# Nanobody substitutions against a TRASH domain-containing protein

The target is a TRASH domain-containing protein from Bacteroidota.

Target sequence: MRTNLAIASLMALSFAACDSSKPKETTPAPAATAIMPVDSTKSYDIALVNNKKDPACGMPVTAGIADTAHYKDKVLGFCGTECKNEFKKNPDALIAAAELK

Starting nanobody (VHH), numbered sequentially along the chain: DVQLVESGGGLVQPGGSLRLSCAASGFTDSIKVMGWFRQAPGKEREFIGAILVDTGRTFYAVSVKGRFTISRDNSKNTLYLQMNSLRPEDTAVYYCAAYVYTSITGEDELYWGQGTLVTVSS

Modelled complex:
């Protein structure tokens, strides 16, 4: 039936097809909209930050905030730690790109 | 007003390589930043990297730096993600995102693709 098996040219190595030498069933088929876990790890609320955009990469904070840092009296959100580290190299030069709110 | 379509996902063995594409259409002249994100089952969405359209400068998450490369073909408004040395933990749905500057609308200036699944499995 599923016959036109393009000669699995190397099937030679995985016999015992009835042994889980078949394709692994680790194919991700999670129930789609599975409940997203409550992310208490690195998901910051946009209301907690004073910037509209990650000052290093330019992505808006609505794309997700994985890290924060202080700049004077402000709290800035960043897409990731690499972006925060880049900002810290020259914060006064990059702060305008954050578009503080 | 901007549409993003990802492609190139699939099943690949650990240590392998895969290249994702994200074709942008619509009002693409105002795109300022494009980037890649991923979300594995049961995890929060993770930033992978971004490219600034005006300078071509790129940024990468620590988890992928040195293994993934972002590039953009300006003539086709297409963003690429070259993924090398893939690991099982890279298994996720990969999303393209584009940030568009517009002062005209009150709508969200961030656009997302539908995602493309990458499975890294031995």
């Amino acid at each position: 039936m599923r016959t036109n098996l393009a000669i699995a040219s190397l099937m030679a190595l995985s016999f015992a097809a009835c042994d889980s030498s078949k394709p692994k069933e680790t194919t991700p088929a999670p129930a789609a909209t599975a409940i997203m876990p409550v992310d208490s790890t690195k998901s910051y609320d946009i209301a907690l930050v004073n910037n509209k955009k990650d000052p290093a990469c330019g992505m808006p904070v609505t794309a997700g905030i994985a890290d924060t840092a202080h700049y004077k009296d402000k709290v800035l959100g960043f897409c990731g730690t690499e972006c925060k580290n880049e900002f810290k190299k020259n914060p006064d030069a990059l702060i305008a790109a954050a578009e503080l709110k | 007003d901007v549409q993003l379509v990802e492609s190139g996902g699939g099943l690949v063995q650990p240590g392998g390589s895969l290249r994702l594409s994200c074709a942008a259409s619509g009002f693409t002249d105002s795109i300022k930043v494009m980037g890649w994100f991923r979300q594995a089952p049961g995890k929060e969405r993770e930033f992978i990297g971004a490219i600034l359209v005006d300078t071509g400068r790129t940024f990468y998450a620590v988890s992928v730096k040195g293994r993934f490369t972002i590039s953009r073909d300006n003539s086709k408004n297409t963003l690429y993600l070259q993924m090398n040395s893939l690991r099982p933990e890279d298994t996720a749905v990969y999303y393209c995102a584009a940030y568009v500057y517009t002062s005209i609308t009150g709508e969200d200036e961030l656009y997302w693709g539908q995602g493309t699944l990458v499975t890294v499995s031995s």

All structures and outcomes here come from computational predictions of the interface; none is measured.

## CDR2 and the loop around target Cys57

Q: Binder Leu52, in CDR2, packs against target Cys57. What does Leu52Arg do?

A: The mutant is a far better predicted binder and becomes the incumbent, the design on which further substitutions are made. Arg52 still meets Cys57, and a shift in pose brings binder Val33 against that cysteine too. Arginine's reach or charge may suit this loop, though the contacts alone do not explain so large a gain.

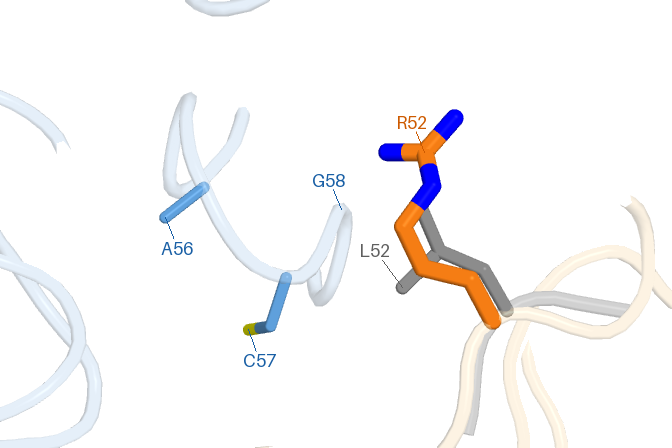
Leu52Arg, with the old side chain in gray, the new one in orange, and target Ala56, Cys57 and Gly58 in blue. Here and below, any dashes link polar atoms that lie close in one sampled model; the text counts only contacts that most of the models share.

Q: CDR2's Phe59 rests on target Ala56, Cys57, Cys83 and Glu86. How does Phe59Met compare?

A: It underperforms in silico, so Phe59 stays. Met59 keeps those partners and adds target Glu82, but the pose moves. Among other changes, binder Val33 and Arg52 leave Cys57, and binder Tyr60 loses its backbone hydrogen bond to Glu82. A rigid ring probably braces the target's loop and helix better than a flexible chain.

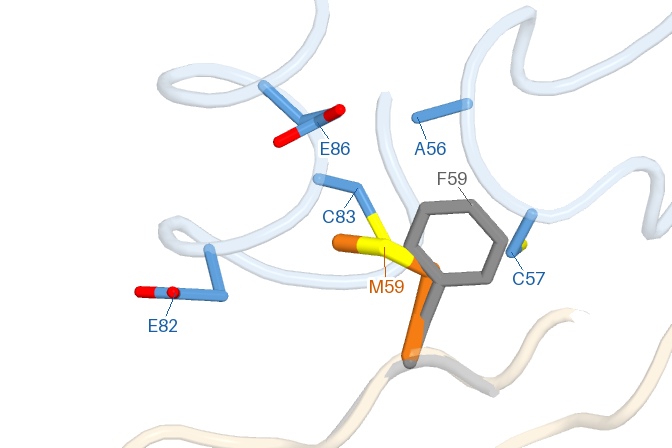
Phe59Met among target Ala56, Cys57, Glu82, Cys83 and Glu86, with the old binder overlaid on the new pose.

Q: Binder Arg52 lies against target Cys57. What follows from Arg52Trp?

A: The predicted effect is strongly negative. Trp52 packs against target Cys57 and Gly58 and hydrogen-bonds to the Cys57 backbone, but binder Val33 loses Cys57 and binder Tyr60 loses target Glu82. The bulky ring seems to win local contacts by displacing the binder.

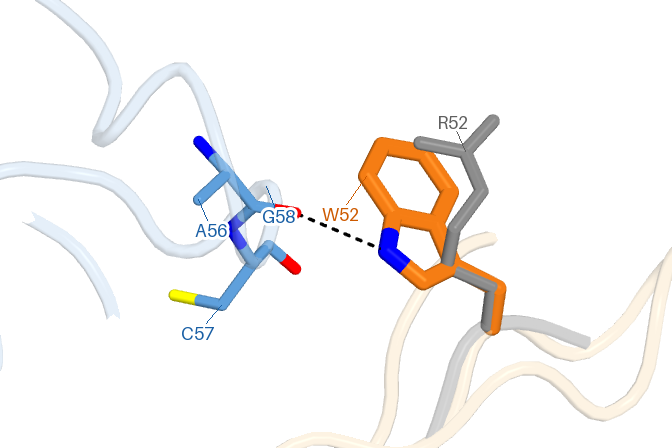
Arg52Trp beside target Ala56, Cys57 and Gly58, with the old binder overlaid on the new pose.

## The CDRs along target Cys57 to Ala63

Q: Gly35 in CDR1 grazes target Met59, and Tyr101 in CDR3 grazes target Lys53. How does Gly35Tyr+Tyr101Trp fare?

A: This mutant is a much poorer predicted binder, and no reliable bound arrangement emerges. Tyrosine may not fit where glycine sits, but the two substitutions cannot be judged separately.

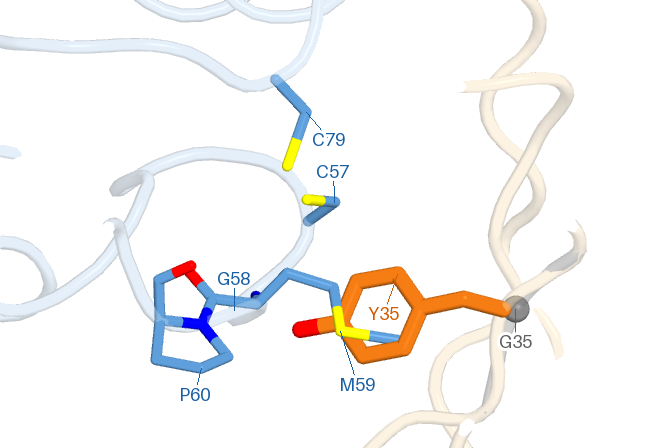
Gly35Tyr placed on the incumbent's pose, near target Cys57, Gly58, Met59, Pro60 and Cys79.

Q: CDR1's Val33 covers target Cys57, Gly58 and Met59, while binder Arg52 also meets Cys57. What about Val33Asp+Arg52Leu?

A: The pair is expected to hurt badly, and the binding geometry becomes uncertain. It reverses the earlier gain at position 52 and probably also buries a charge against an uncharged stretch of loop. The aspartate's own share is unknown.

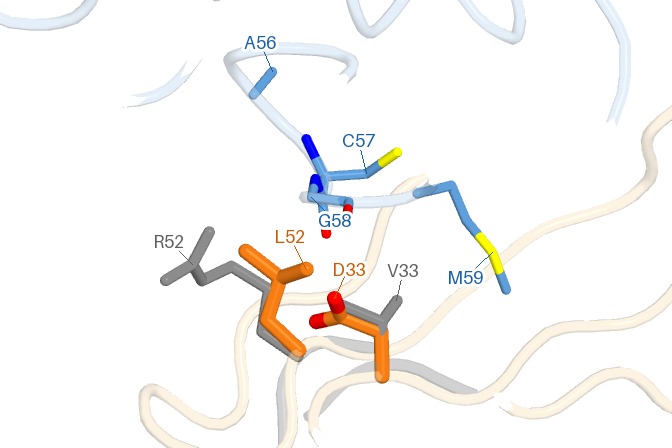
Val33Asp+Arg52Leu placed on the incumbent's pose, near target Ala56, Cys57, Gly58 and Met59.

Q: Binder Gly35 only brushes target Met59. What is the effect of Gly35Thr?

A: It underperforms severely in silico. Thr35 does pack against Met59, but the pose shifts and binder Val33 comes off target Cys57. Even a modest side chain may act as a wedge here.

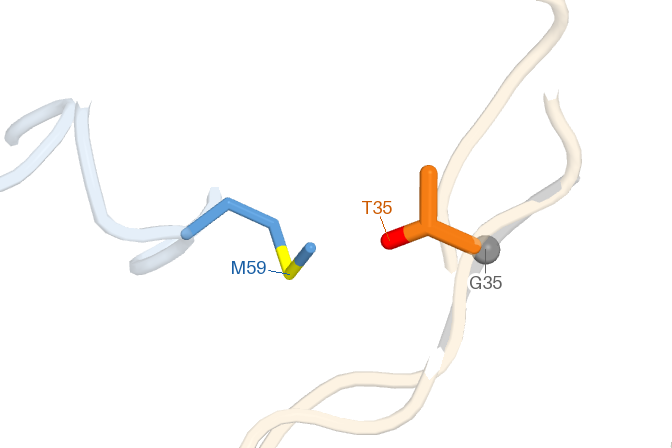
Gly35Thr beside target Met59, with the old binder overlaid on the new pose.

Q: Ala50, in CDR2, makes marginal contact with target Cys57 and Met59. What happens with Ala50Trp?

A: A large negative effect is predicted, with no dependable pose. The space between the binder and this loop is probably too shallow for an indole ring.

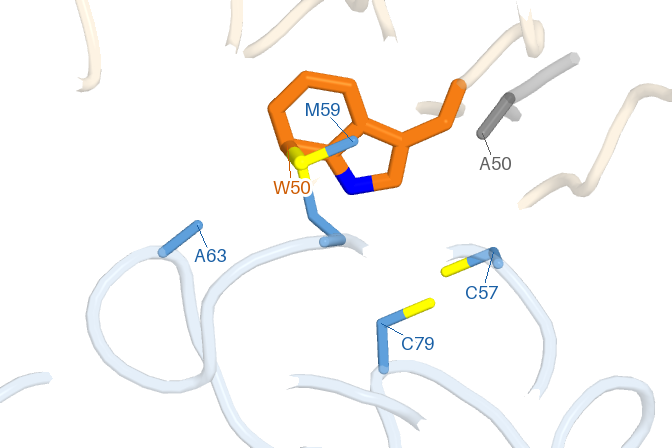
Ala50Trp with target Cys57, Met59, Ala63 and Cys79.

Q: Arg52Glu reverses the charge of the binder residue lying against target Cys57. How does it compare?

A: It is a far poorer predicted binder and cannot be placed on the target with confidence. Position 52 may disfavor negative charge or need more length, although the incumbent's arginine shows no salt bridge that would explain this.

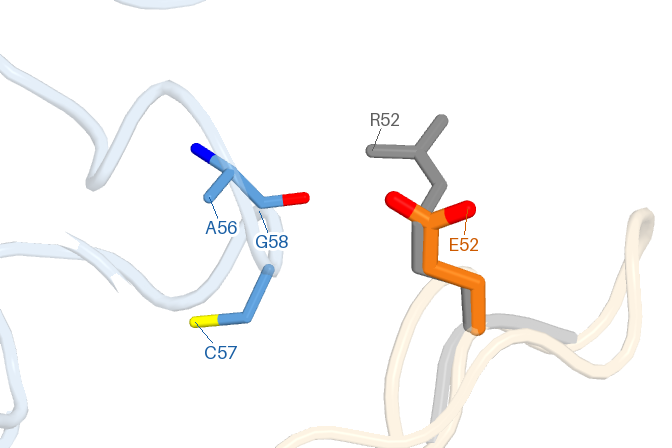
Arg52Glu placed on the incumbent's pose, near target Ala56, Cys57 and Gly58.

Q: CDR3's Leu110 spans target Pro60 and Ala63. What does Leu110Val do?

A: The substitution is expected to hurt. Val110 keeps Pro60 but loses Ala63, and in the shifted pose binder Val33 leaves target Cys57 while binder Phe47 gains target Cys83. Valine is likely too short to cover both nonpolar partners.

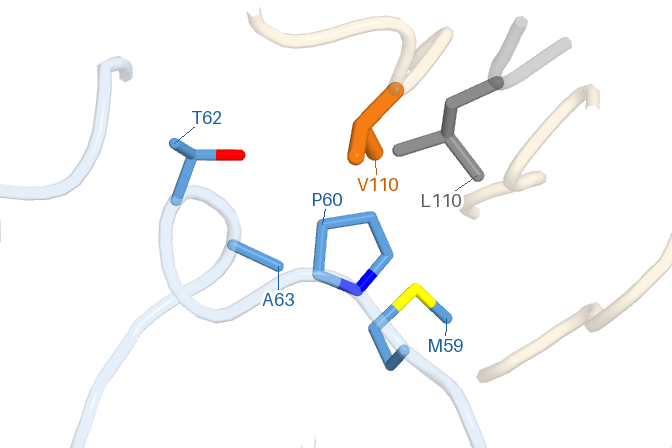
Leu110Val with target Met59, Pro60, Thr62 and Ala63.

Q: Binder Val33 sits on target Cys57, Gly58 and Met59. How does Val33Leu fare?

A: The mutant underperforms by a wide margin in silico, and its pose is unresolved. Leucine is also hydrophobic, so the likely problem is shape: a longer chain, branched farther out, may crowd the loop.

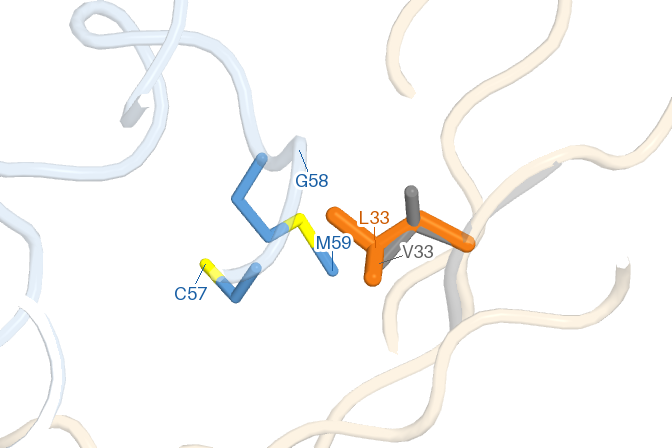
Val33Leu placed on the incumbent's pose, near target Cys57, Gly58 and Met59.

Q: Gly35Asn puts an amide where the binder's glycine skims target Met59. What is the result?

A: The predicted effect is sharply negative, and no trustworthy complex is modelled. Together with the threonine and tyrosine mutants, this suggests that position 35 has little room for a side chain.

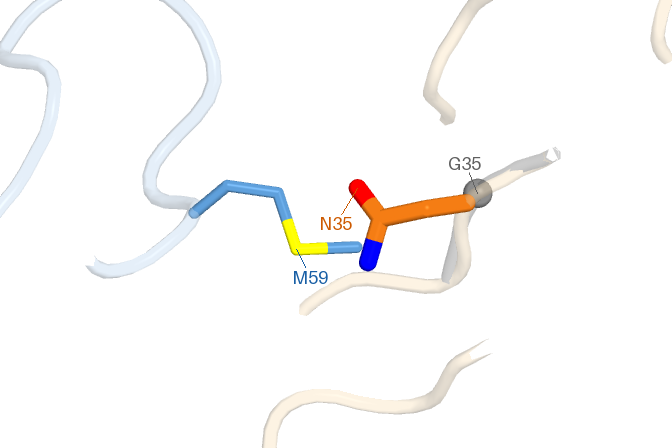
Gly35Asn placed on the incumbent's pose, near target Met59.

## CDR2 across the target's loop and helix

Q: Arg52Met gives the binder an uncharged chain where arginine meets target Cys57. How does it do?

A: It is a poorer predicted binder, though the drop is smaller than with tryptophan or glutamate. Met52 still contacts Cys57, but the pose moves and binder Val33 no longer does. A long, flexible chain may supply part of what arginine offers, with its charged, hydrogen-bonding tip supplying the rest.

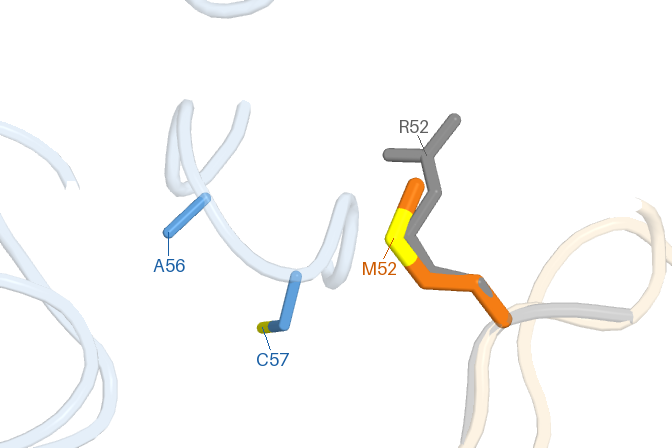
Arg52Met beside target Ala56 and Cys57, with the old binder overlaid on the new pose.

Q: Binder Ala50 just reaches target Cys57 and Met59. What about Ala50Met?

A: This is expected to hurt greatly, and it leaves the binder's placement in doubt. Since flexible methionine shares the fate of rigid tryptophan, size is probably the constraint.

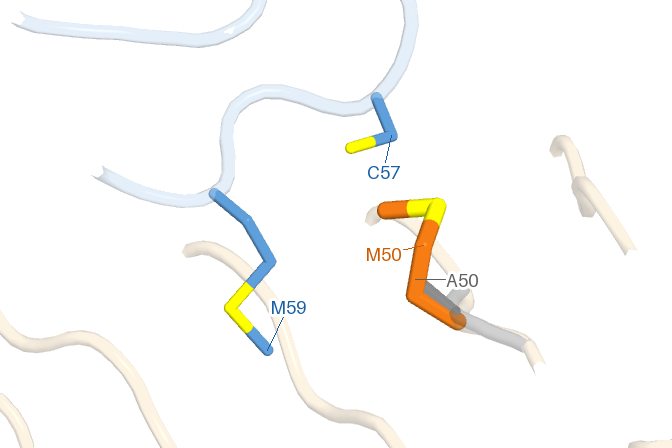
Ala50Met placed on the incumbent's pose, near target Cys57 and Met59.

Q: Binder Phe59 contacts target Ala56, Cys57, Cys83 and Glu86. What does Phe59Arg do?

A: In silico it underperforms heavily, giving no convincing pose. Arginine could in principle pair with the nearby target glutamates, but this result and the methionine mutant both suggest that the site prefers a flat, nonpolar ring.

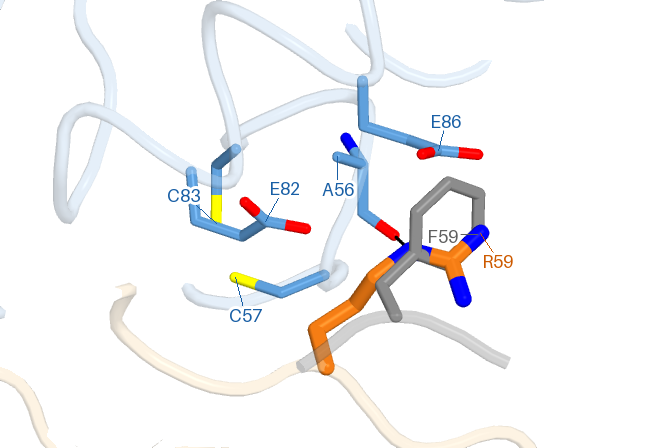
Phe59Arg with target Ala56, Cys57, Glu82, Cys83 and Glu86.

## CDR3 and CDR1 near target Lys53 to Pro60

Q: In CDR3, Tyr99 leans on target Lys53 and Pro60, while Ile104 has no consistent target partner. How does Tyr99Gly+Ile104Ser compare?

A: It outperforms the incumbent in silico, and both substitutions are carried forward alongside Leu52Arg. Gly99 hardly reaches Pro60, but in the new pose binder Phe37, Phe59 and Leu110 gain target Met59, Glu82 and Thr62, respectively. Removing the ring may let the binder settle closer, although neither substitution is tested alone.

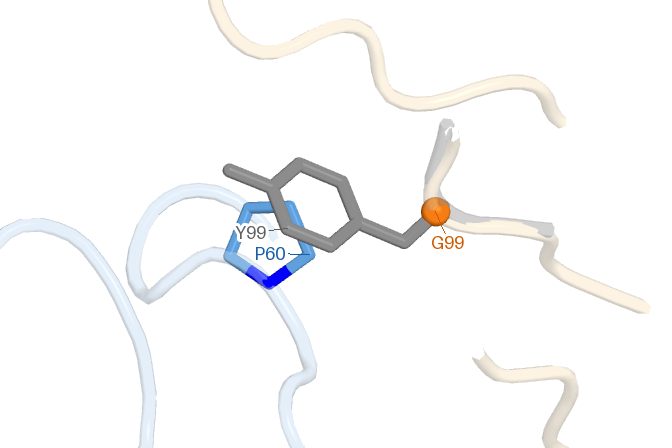
Tyr99Gly beside target Pro60, with the old binder overlaid on the new pose.

Q: CDR1's Met34 has only glancing contact with target Met59. What follows from Met34Val?

A: The predicted effect is negative, so Met34 stays. Val34 makes equally little contact, but the pose shifts and binder Ala50 loses its packing against target Cys57. Met34 may act indirectly, supporting the residues that face the target.

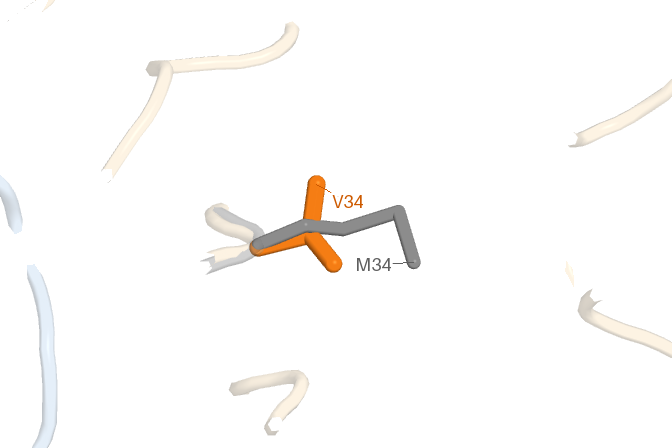
Met34Val, with the old binder overlaid on the new pose and no target residue near enough to draw.

Q: Thr102, in CDR3, lightly touches target Lys53 and Glu99. What does Thr102Ser do?

A: The mutant is a better predicted binder and becomes the incumbent. Ser102 has no persistent target contact, but the pose adjusts and binder Glu107 forms a salt bridge with target Lys52. Losing threonine's methyl group may free CDR3 to make that pairing.

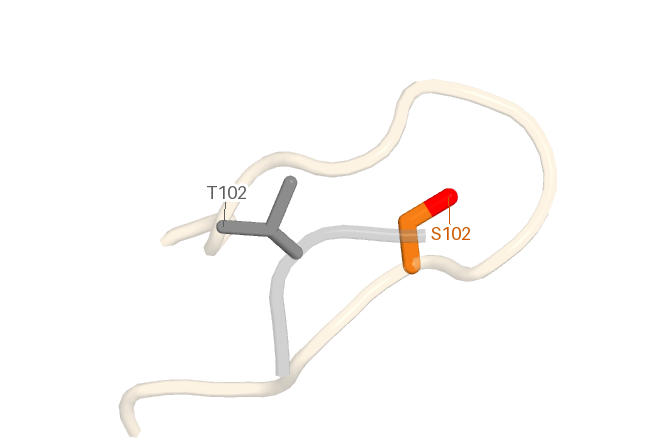
Thr102Ser, with the old binder overlaid on the new pose and no target residue near enough to draw.

## The whole interface

The best design of the series carries Leu52Arg+Tyr99Gly+Thr102Ser+Ile104Ser. It is a far better predicted binder than the starting nanobody, and its interface is modelled with confidence.

Its sequence: DVQLVESGGGLVQPGGSLRLSCAASGFTDSIKVMGWFRQAPGKEREFIGAIRVDTGRTFYAVSVKGRFTISRDNSKNTLYLQMNSLRPEDTAVYYCAAGVYSSSTGEDELYWGQGTLVTVSS

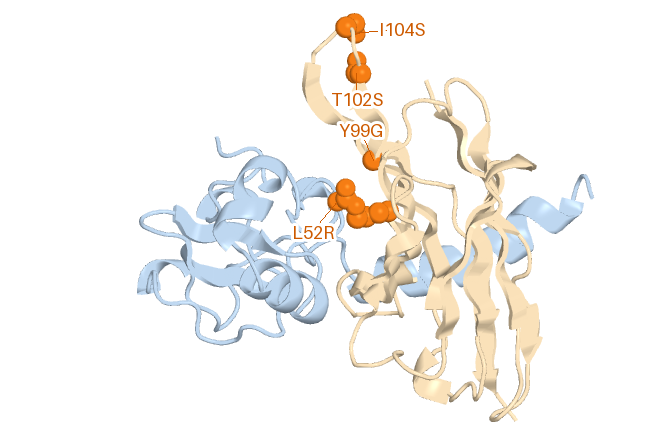
The final complex, with the target in pale blue, the binder in pale orange and side chains that differ from the start as orange spheres.

The predictions favor a close fit around the target loop from Ala56 to Pro60. On the binder, that means compact Val33, Gly35 and Ala50, with Met34 retained beside them. Arginine is preferred at position 52, where in the final model it packs against target Cys57 and hydrogen-bonds to the backbone of target Ala56. Aromatic binder Phe59 links that loop to the helix bearing target Cys83 and Glu86, while binder Leu110 has the nonpolar reach to join framework Phe37 and Trp112 around target Ala63.

Complementary charges surround this core in the model, although no mutant tests them directly. Binder Arg57 and Lys65 pair with target Glu86 and Glu82, and binder Glu107 and Asp108 pair with target Lys52 and Lys53. In CDR3, the predictions favor small residues: Ser102, and Gly99 with Ser104 as a pair.

Substitutions expected to hurt include added bulk at binder positions 33, 35 and 50, tryptophan or glutamate at 52, loss of the ring at 59, and a shorter chain at 110. Against this target, a light contact need not mean spare room, and a new contact can come at the expense of the overall fit.